Interviewer: The site on this TonB family protein mixes exposed strand backbone, acidic side chains and greasy patches, and a nanobody has to satisfy them all with a few loops. Here are the sequences.

Target: MRFERATGVPVRAPIVEYPHRALTRGIEGDCEVSFSIDAAGRPFGVSASCTDEIFARSSARAVEQTLFAAPVRNGVPVGQGNLVYPIQYRLED

Starting nanobody: QVQLVESGGGLVQAGGSLKVSCAASGRSISTYAMAWFRQAPGKEREFVSGIGRFGKTNYADSVKGRFTISRDNTKNTVSLQMDSLKPEDTAVYYCAAVDLPLFSEDNAGDYDYWGQGTQVTVSS

Predicted starting complex, target first:
Amino acid sequence: MRFERATGVPVRAPIVEYPHRALTRGIEGDCEVSFSIDAAGRPFGVSASCTDEIFARSSARAVEQTLFAAPVRNGVPVGQGNLVYPIQYRLED
Amino acid sequence: QVQLVESGGGLVQAGGSLKVSCAASGRSISTYAMAWFRQAPGKEREFVSGIGRFGKTNYADSVKGRFTISRDNTKNTVSLQMDSLKPEDTAVYYCAAVDLPLFSEDNAGDYDYWGQGTQVTVSS
């Protein structure tokens, strides 16, 4: 049984900023960002689901500001829905 | 890598309920996004439900409000509670997993690990 992988890739890794309020309060967390991309690879419908709400806006913004390489079908770029990107927030020693 | 084994399928009357389970071995599922797909005879495999690494759930429109996906990382299992079953829910149900950062939740081709499937049959 064979399935074609259709997932686009980011042109560059999403740039994630640690929320200042979380950094100063020592809060760590995880997010999954759900979104779609159009045929130009631009994200839309971006929604973050996080272990702590403090990370939701930063995570959504990271994906919103990222350009993805749209999948190509029959030589033509097409949009793609139901994409998921995980973001982890960890404090270093 | 991870091996997935489904169980809990069977015959049930329309309007009834059934729970299917997916037991994982070889690796912890804590780093995997998990999903259920189903395939009826003569049809393409279709997305049913997914659950992210951190518990975010998603459902195909045809099952929303009737099916509930859950994961238990300590038991290394994923379950699908299916309520208000209809004959059109009849299919082989497959558990799937992916540990890549970017993937399309409803695209079977993006999932790298699959179980053998469990048959669910809903009679009138």
């Amino acid at each position: 049984m064979r399935f074609e992988r259709a997932t686009g890739v980011p042109v560059r890794a999403p740039i994630v900023e640690y929320p200042h309020r979380a950094l100063t309060r020592g809060i760590e967390g995880d997010c999954e960002v759900s979104f779609s991309i159009d045929a130009a690879g631009r994200p839309f419908g971006v929604s973050a689901s996080c272990t702590d709400e403090i990370f939701a806006r930063s995570s959504a913004r990271a994906v919103e500001q990222t350009l993805f390489a749209a999948p190509v079908r029959n030589g033509v770029p097409v949009g793609q829905g139901n994409l998921v990107y995980p973001i982890q927030y960890r404090l270093e020693d | 890598q991870v091996q997935l084994v489904e169980s809990g399928g069977g015959l049930v009357q329309a309007g009834g309920s059934l729970k299917v389970s997916c037991a994982a071995s070889g690796r912890s599922i804590s780093t995997y996004a998990m999903a259920w797909f189903r395939q009826a005879p003569g049809k393409e495999r279709e997305f049913v439900s997914g659950i992210g690494r951190f518990g975010k759930t998603n459902y195909a429109d045809s099952v929303k409000g009737r099916f509930t996906i859950s994961r238990d990382n300590t038991k290394n299992t994923v379950s699908l509670q299916m309520d208000s079953l209809k004959p059109e829910d009849t299919a082989v149900y497959y558990c799937a997993a992916v540990d890549l950062p970017l993937f399309s939740e409803d695209n079977a081709g993006d999932y790298d690990y699959w179980g053998q499937g469990t048959q669910v049959t809903v009679s009138s």

How do they meet?

Designer: Every structure and effect on binding here is a computed prediction, not a measurement. Numbering runs sequentially along each chain, without an antibody scheme. In the binder's CDR3, Phe103 and Glu105 pair their backbones with target Val84 and Asn82, while Leu102 nestles against target Phe35, Phe68 and Tyr85. In CDR2, Arg53 forms a salt bridge with target Glu32, and Phe54 covers the neighbouring surface.

Interviewer: Each step starts from the running best. Does the Leu100Val + Phe103Leu variant lose affinity for the target?

Designer: Yes, predicted affinity is lost. In the starting CDR3, Leu100 only grazes target Arg5, while Phe103 lies against Val84. The variant has no reliable modelled placement, so its contacts are unknown. Smaller side chains may support the loop less well, but neither swap can be singled out.

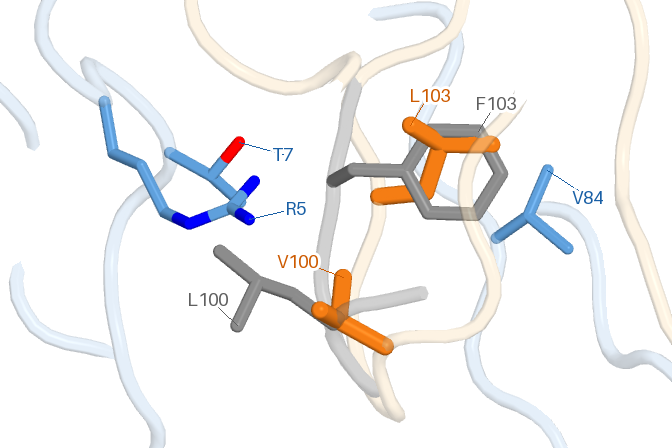
Leu100Val + Phe103Leu near target Arg5, Thr7 and Val84, with old side chains gray, new ones orange and target residues blue. The close-ups each come from a single predicted structure, whose polar contacts are dashed; the discussion ignores those that don't recur across predictions.

Interviewer: Explain whether Glu105Arg gains or loses affinity compared with the running best.

Designer: It gains predicted affinity and becomes the running best. Glu105 offers only its backbone hydrogen bond to target Asn82. Arginine keeps that, rests against Asn82 and Val84, and hydrogen-bonds to Ser34. A long, positive side chain probably suits a surface that also carries Glu32.

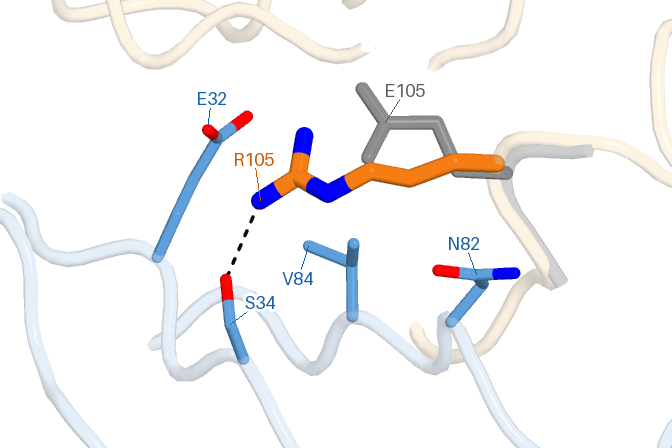
Glu105Arg with target Glu32, Ser34, Asn82 and Val84.

Interviewer: Tell me if Lys56Ser compromises binding.

Designer: No, predicted binding is intact, though no better, so lysine stays. This CDR2 lysine leans on target Ser34, whereas the shorter serine just brushes Glu32 and Ser49. The lysine's contact seems to contribute little.

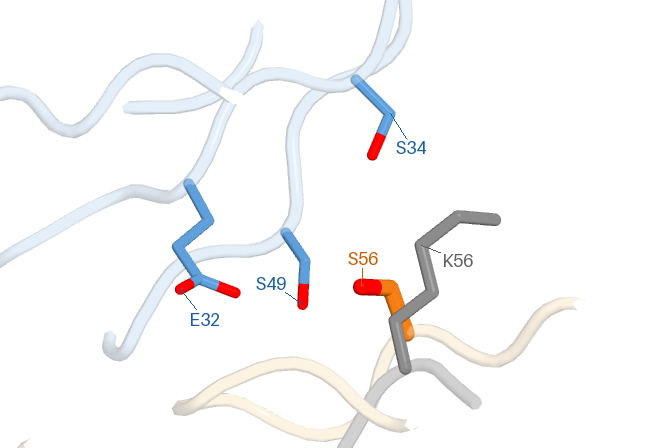
Lys56Ser with target Glu32, Ser34 and Ser49.

Interviewer: Judge Asp110Ser: does binding drop?

Designer: No, it climbs in the prediction, and the swap is carried forward. Asp110, in CDR3, has a salt bridge and a backbone hydrogen bond to target Arg5, plus a hydrogen bond to Thr7. Serine merely skims Thr7, and binder Ser104 loses its bond to target Gly81. These losses don't explain the gain; perhaps the loop settles more easily without the charge.

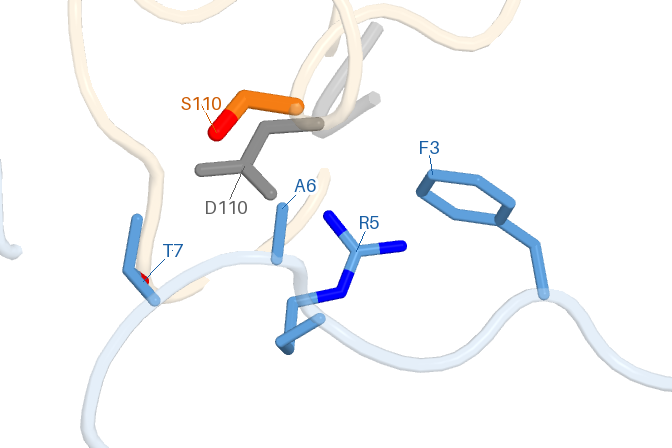
Asp110Ser with target Arg5, Ala6 and Thr7.

Interviewer: Does Leu100Pro + Ser110Gly lose affinity?

Designer: Yes, the predicted loss is large. Leu100 and Ser110 make only glancing contact with target Pro86 and Thr7, yet the variant cannot be placed with confidence. Proline restricts the backbone and glycine loosens it, so either might disturb the shape of CDR3.

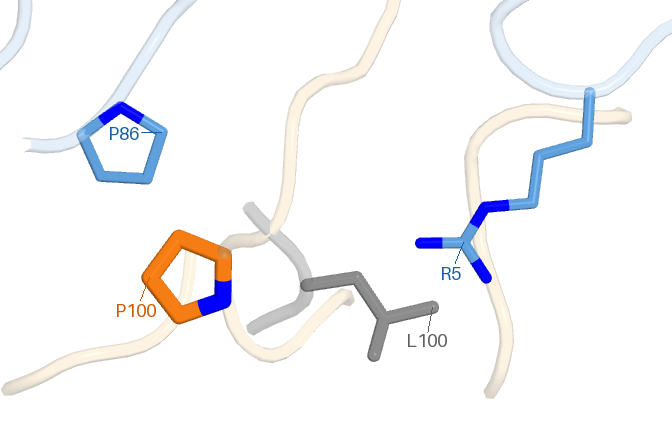
Leu100Pro with target Arg5 and Pro86.

Interviewer: Does Phe103Tyr + Ser104Asn gain or lose against the running best?

Designer: It loses predicted affinity. Tyrosine keeps phenylalanine's hold on target Val84. Where serine makes light contact, asparagine bonds to the Gly81 backbone and presses on Leu83. But binder Arg105 gives up target Glu32 and Ser34 while engaging Asn82 more, and Leu102 leaves target Phe68. The new contacts may come at their neighbours' expense.

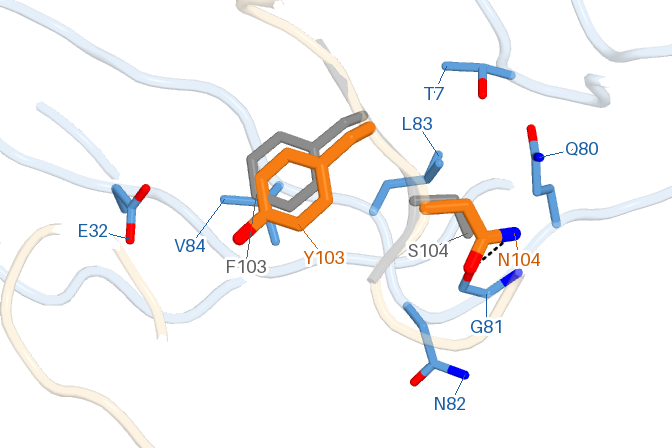
Phe103Tyr + Ser104Asn with target Gly81, Asn82, Leu83 and Val84.

Interviewer: Tell me if Phe54Leu + Leu102Phe compromises binding.

Designer: Yes, modelled binding is compromised. Leu54 covers the same target residues as Phe54, from Asp30 to Glu32 plus Thr51. Phe102 keeps leucine's aromatic partners, adds target Pro10 and Pro14, and makes a backbone bond to Val84. Meanwhile, binder Arg53 and Arg105 both lose contacts with target Glu32, which may outweigh those additions.

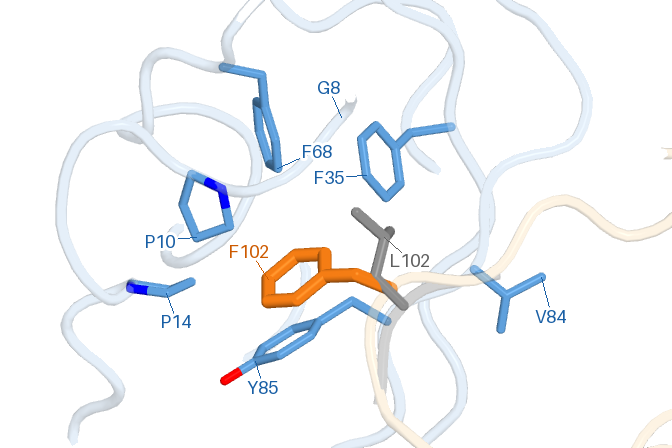
Leu102Phe with target Pro10, Pro14, Phe35, Phe68 and Tyr85.

Interviewer: Judge Leu102Phe alone: does binding drop?

Designer: Yes, it is predicted to drop, so leucine stays. The ring reaches beyond target Phe35, Phe68 and Tyr85 to Thr7, Gly8, Pro10, Leu83 and Val84. That wider footprint doesn't explain the loss, although this loop may struggle to accommodate the bulk.

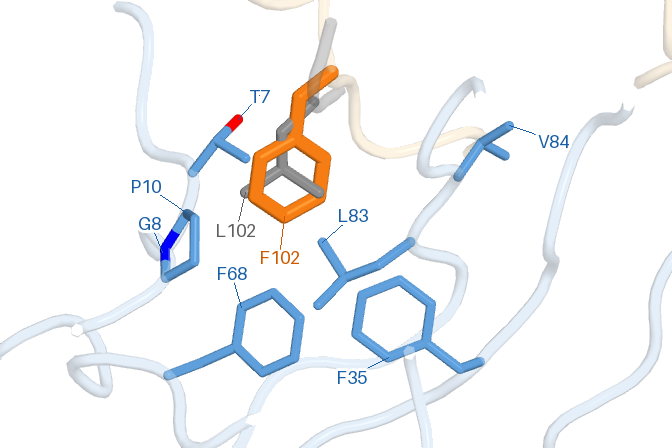
Leu102Phe with target Thr7, Pro10, Phe35, Phe68 and Leu83.

Interviewer: Does Pro101Thr + Asp106Tyr lose affinity?

Designer: Yes, predicted affinity falls sharply. In CDR3, Pro101 sits lightly beside target Val84 to Pro86, and Asp106 hydrogen-bonds to Asn82. No trustworthy arrangement emerges for the variant. Replacing that small polar partner with a bulky ring could be responsible, but so could the threonine.

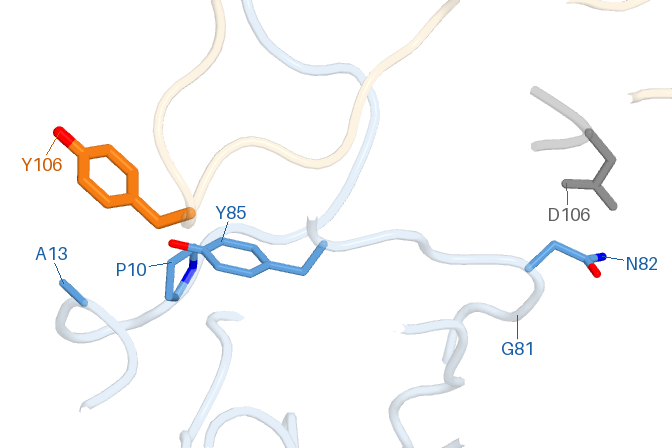
Asp106Tyr, with the variant laid onto the earlier design's pose, near target Pro10, Gly81, Asn82 and Tyr85.

Interviewer: Explain whether Phe103Tyr alone gains or loses affinity.

Designer: Neither; computed affinity is conserved, and phenylalanine stays. Both rings lie against target Val84 with the same backbone bond. Binder Ser104 regains target Gly81, while Arg105 loses its salt bridge to Glu32. Since the hydroxyl is tolerated, Ser104Asn is the likelier cause of the earlier pair's loss.

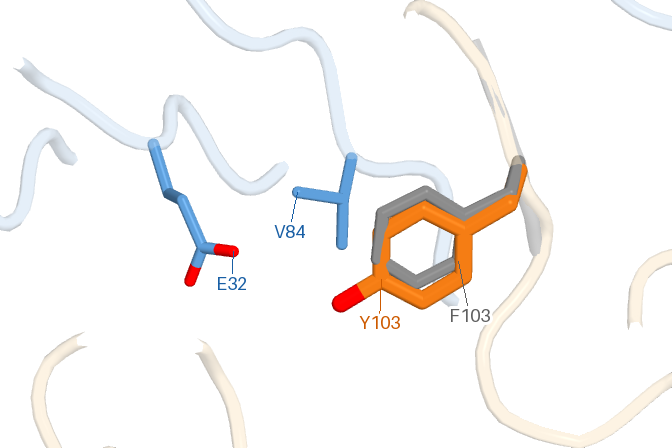
Phe103Tyr with target Glu32 and Val84.

Interviewer: Tell me if Gly52Ser + Phe54Leu compromises binding.

Designer: No, predicted binding is about the same, and neither swap is kept. In CDR2, Ser52 hydrogen-bonds to target Glu32, which glycine hardly reaches. Leu54 still covers Asp30 to Glu32 but misses Thr51. Binder Arg53 and Arg105 lose their salt bridges to Glu32, so gains and losses may cancel.

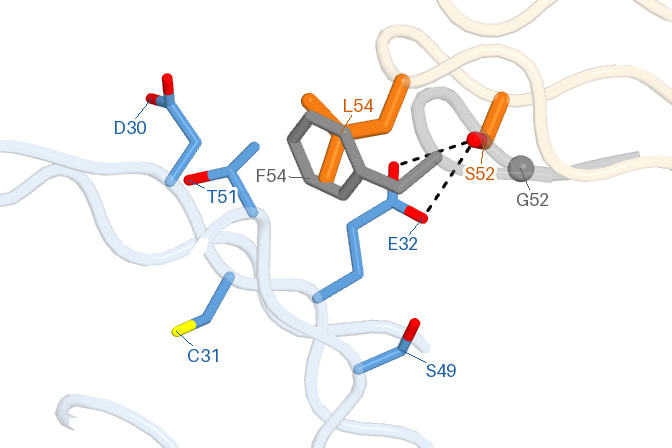
Gly52Ser + Phe54Leu with target Asp30, Cys31, Glu32 and Thr51.

Interviewer: Judge Pro101Arg + Leu102Phe: does binding drop?

Designer: No, predicted binding climbs, and this becomes the running best. Phe102 makes the same broad contacts as it does alone, and Arg101, like proline, only brushes target Val84 and Pro86. Binder Arg53 moves its salt bridge from target Glu32 to Asp30, Arg105 loses its own to Glu32, and Phe54 reaches target Cys50. Because Leu102Phe alone fares worse, the gain appears to need the swap at 101. Arginine there may let the loop seat the ring better, though it is untested by itself.

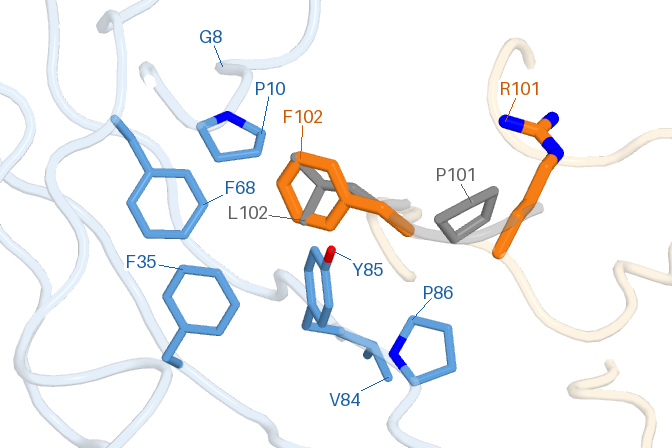
Pro101Arg + Leu102Phe with target Phe35, Phe68, Val84, Tyr85 and Pro86.

Interviewer: Does Lys56Arg + Arg105Gly lose affinity?

Designer: Yes, the predicted loss is severe. Arg56 keeps lysine's contact with target Ser34 and adds hydrogen bonds to Ser34 and Ser47. Gly105 retains the backbone bond to Asn82, but the side-chain contacts with Ser34, Asn82 and Val84 vanish. Given the earlier gain from Arg105, I suspect its removal, although the swaps aren't separated.

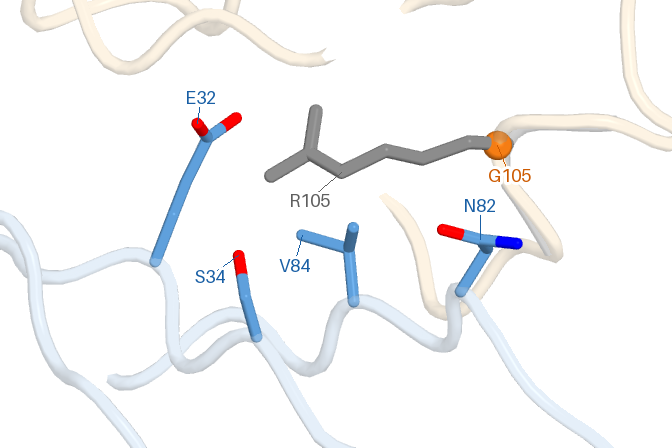
Arg105Gly with target Glu32, Ser34, Asn82 and Val84.

Interviewer: Does Gly52Ser alone gain or lose?

Designer: Neither; predicted affinity is conserved, so glycine stays. Here serine, like glycine, scarcely meets target Glu32. Binder Arg53 loses its backbone bond to that residue, and Phe54 and Lys56 slip off target Cys31 and Ser34, apparently at little cost.

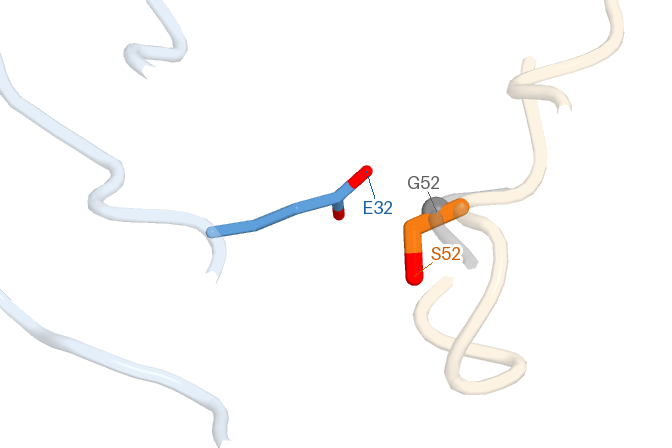
Gly52Ser with target Glu32.

Interviewer: Tell me if Ser104Gly compromises binding.

Designer: Yes, binding is predicted to suffer. Serine lightly touches target Thr7 and the stretch from Gln80 to Leu83, and glycine keeps some of that. Such faint contacts explain little. Position 104 lies between the residues that pair with the target's backbone, so extra flexibility may be costly there.

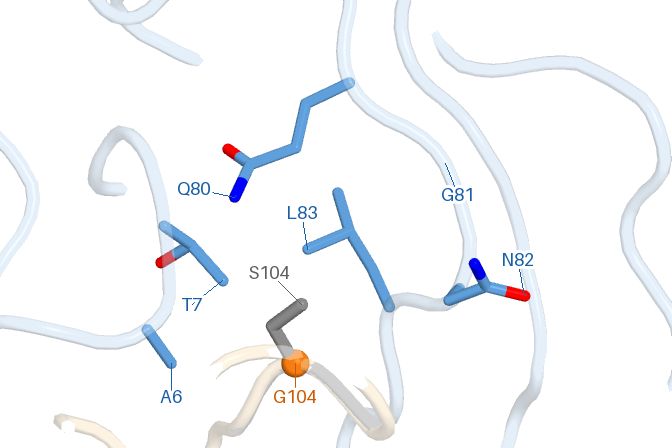
Ser104Gly with target Thr7, Gln80, Gly81, Asn82 and Leu83.

Interviewer: Judge Asn58Ser: does binding drop?

Designer: No, it holds steady in the model, and asparagine stays. This CDR2 residue only grazes target Asn82, and serine makes no lasting contact, suggesting a peripheral position.

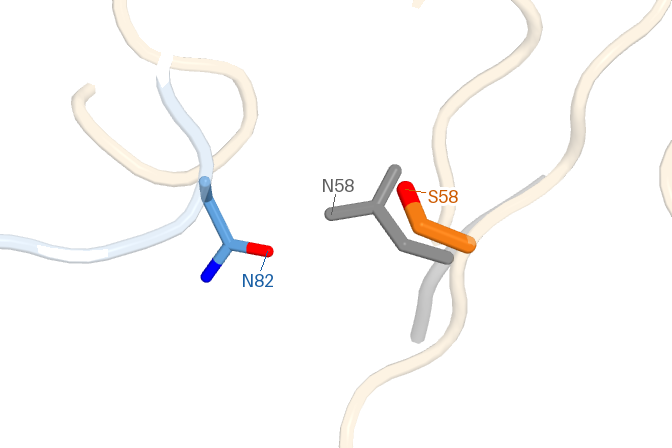
Asn58Ser with target Asn82.

Interviewer: Does Asn107Arg lose affinity?

Designer: No, predicted affinity is preserved, and the running best stands. In CDR3, asparagine's hydrogen bond to target Thr7 gives way to arginine's faint contact with Gln80, while binder Arg101 ends up near the like-charged target Arg5. Neither change seems to matter much.

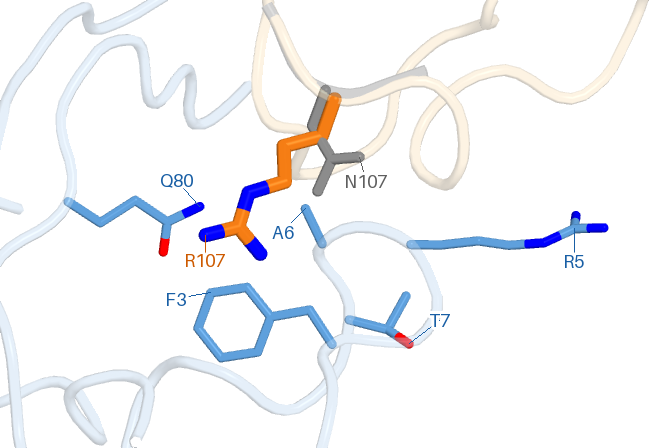
Asn107Arg with target Arg5, Thr7 and Gln80.

Interviewer: Which design comes out best overall?

Designer: The one carrying Pro101Arg + Leu102Phe + Glu105Arg + Asp110Ser. Its predicted binding is far better than the start's, and its interface is modelled with confidence.

Final nanobody: QVQLVESGGGLVQAGGSLKVSCAASGRSISTYAMAWFRQAPGKEREFVSGIGRFGKTNYADSVKGRFTISRDNTKNTVSLQMDSLKPEDTAVYYCAAVDLRFFSRDNAGSYDYWGQGTQVTVSS

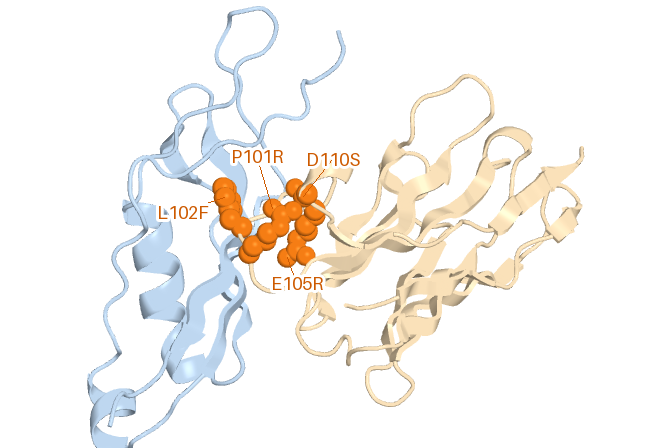
The final complex, with the target pale blue, the binder pale orange and side chains that differ from the start as orange spheres.

Interviewer: So what does this target want from a binder?

Designer: The predictions favor a CDR3 that pairs its backbone with target Val84 and Asn82 through positions 103 and 105. Position 103 accepts phenylalanine or tyrosine, and 105 favors arginine, which reaches across to target Ser34. A hydrophobic residue at 102 fills the patch around target Phe35, Phe68 and Tyr85, with phenylalanine beating leucine only alongside Arg101. Serine is preferred at 104, and over aspartate at 110.

In CDR2, the favored design sets Arg53 against acidic target Asp30 and Glu32, with hydrophobic Phe54 beside it. Positions 52, 56 and 58, like 107 in CDR3, tolerate the swaps tried singly.

The predictions argue against glycine at 104 and, less directly, asparagine there or glycine at 105. Changes to Leu100 and Asp106 also call for caution, though they fare poorly only as members of pairs. Extra contacts alone don't ensure better predicted binding, so each side chain has to be judged together with its neighbours in the loop.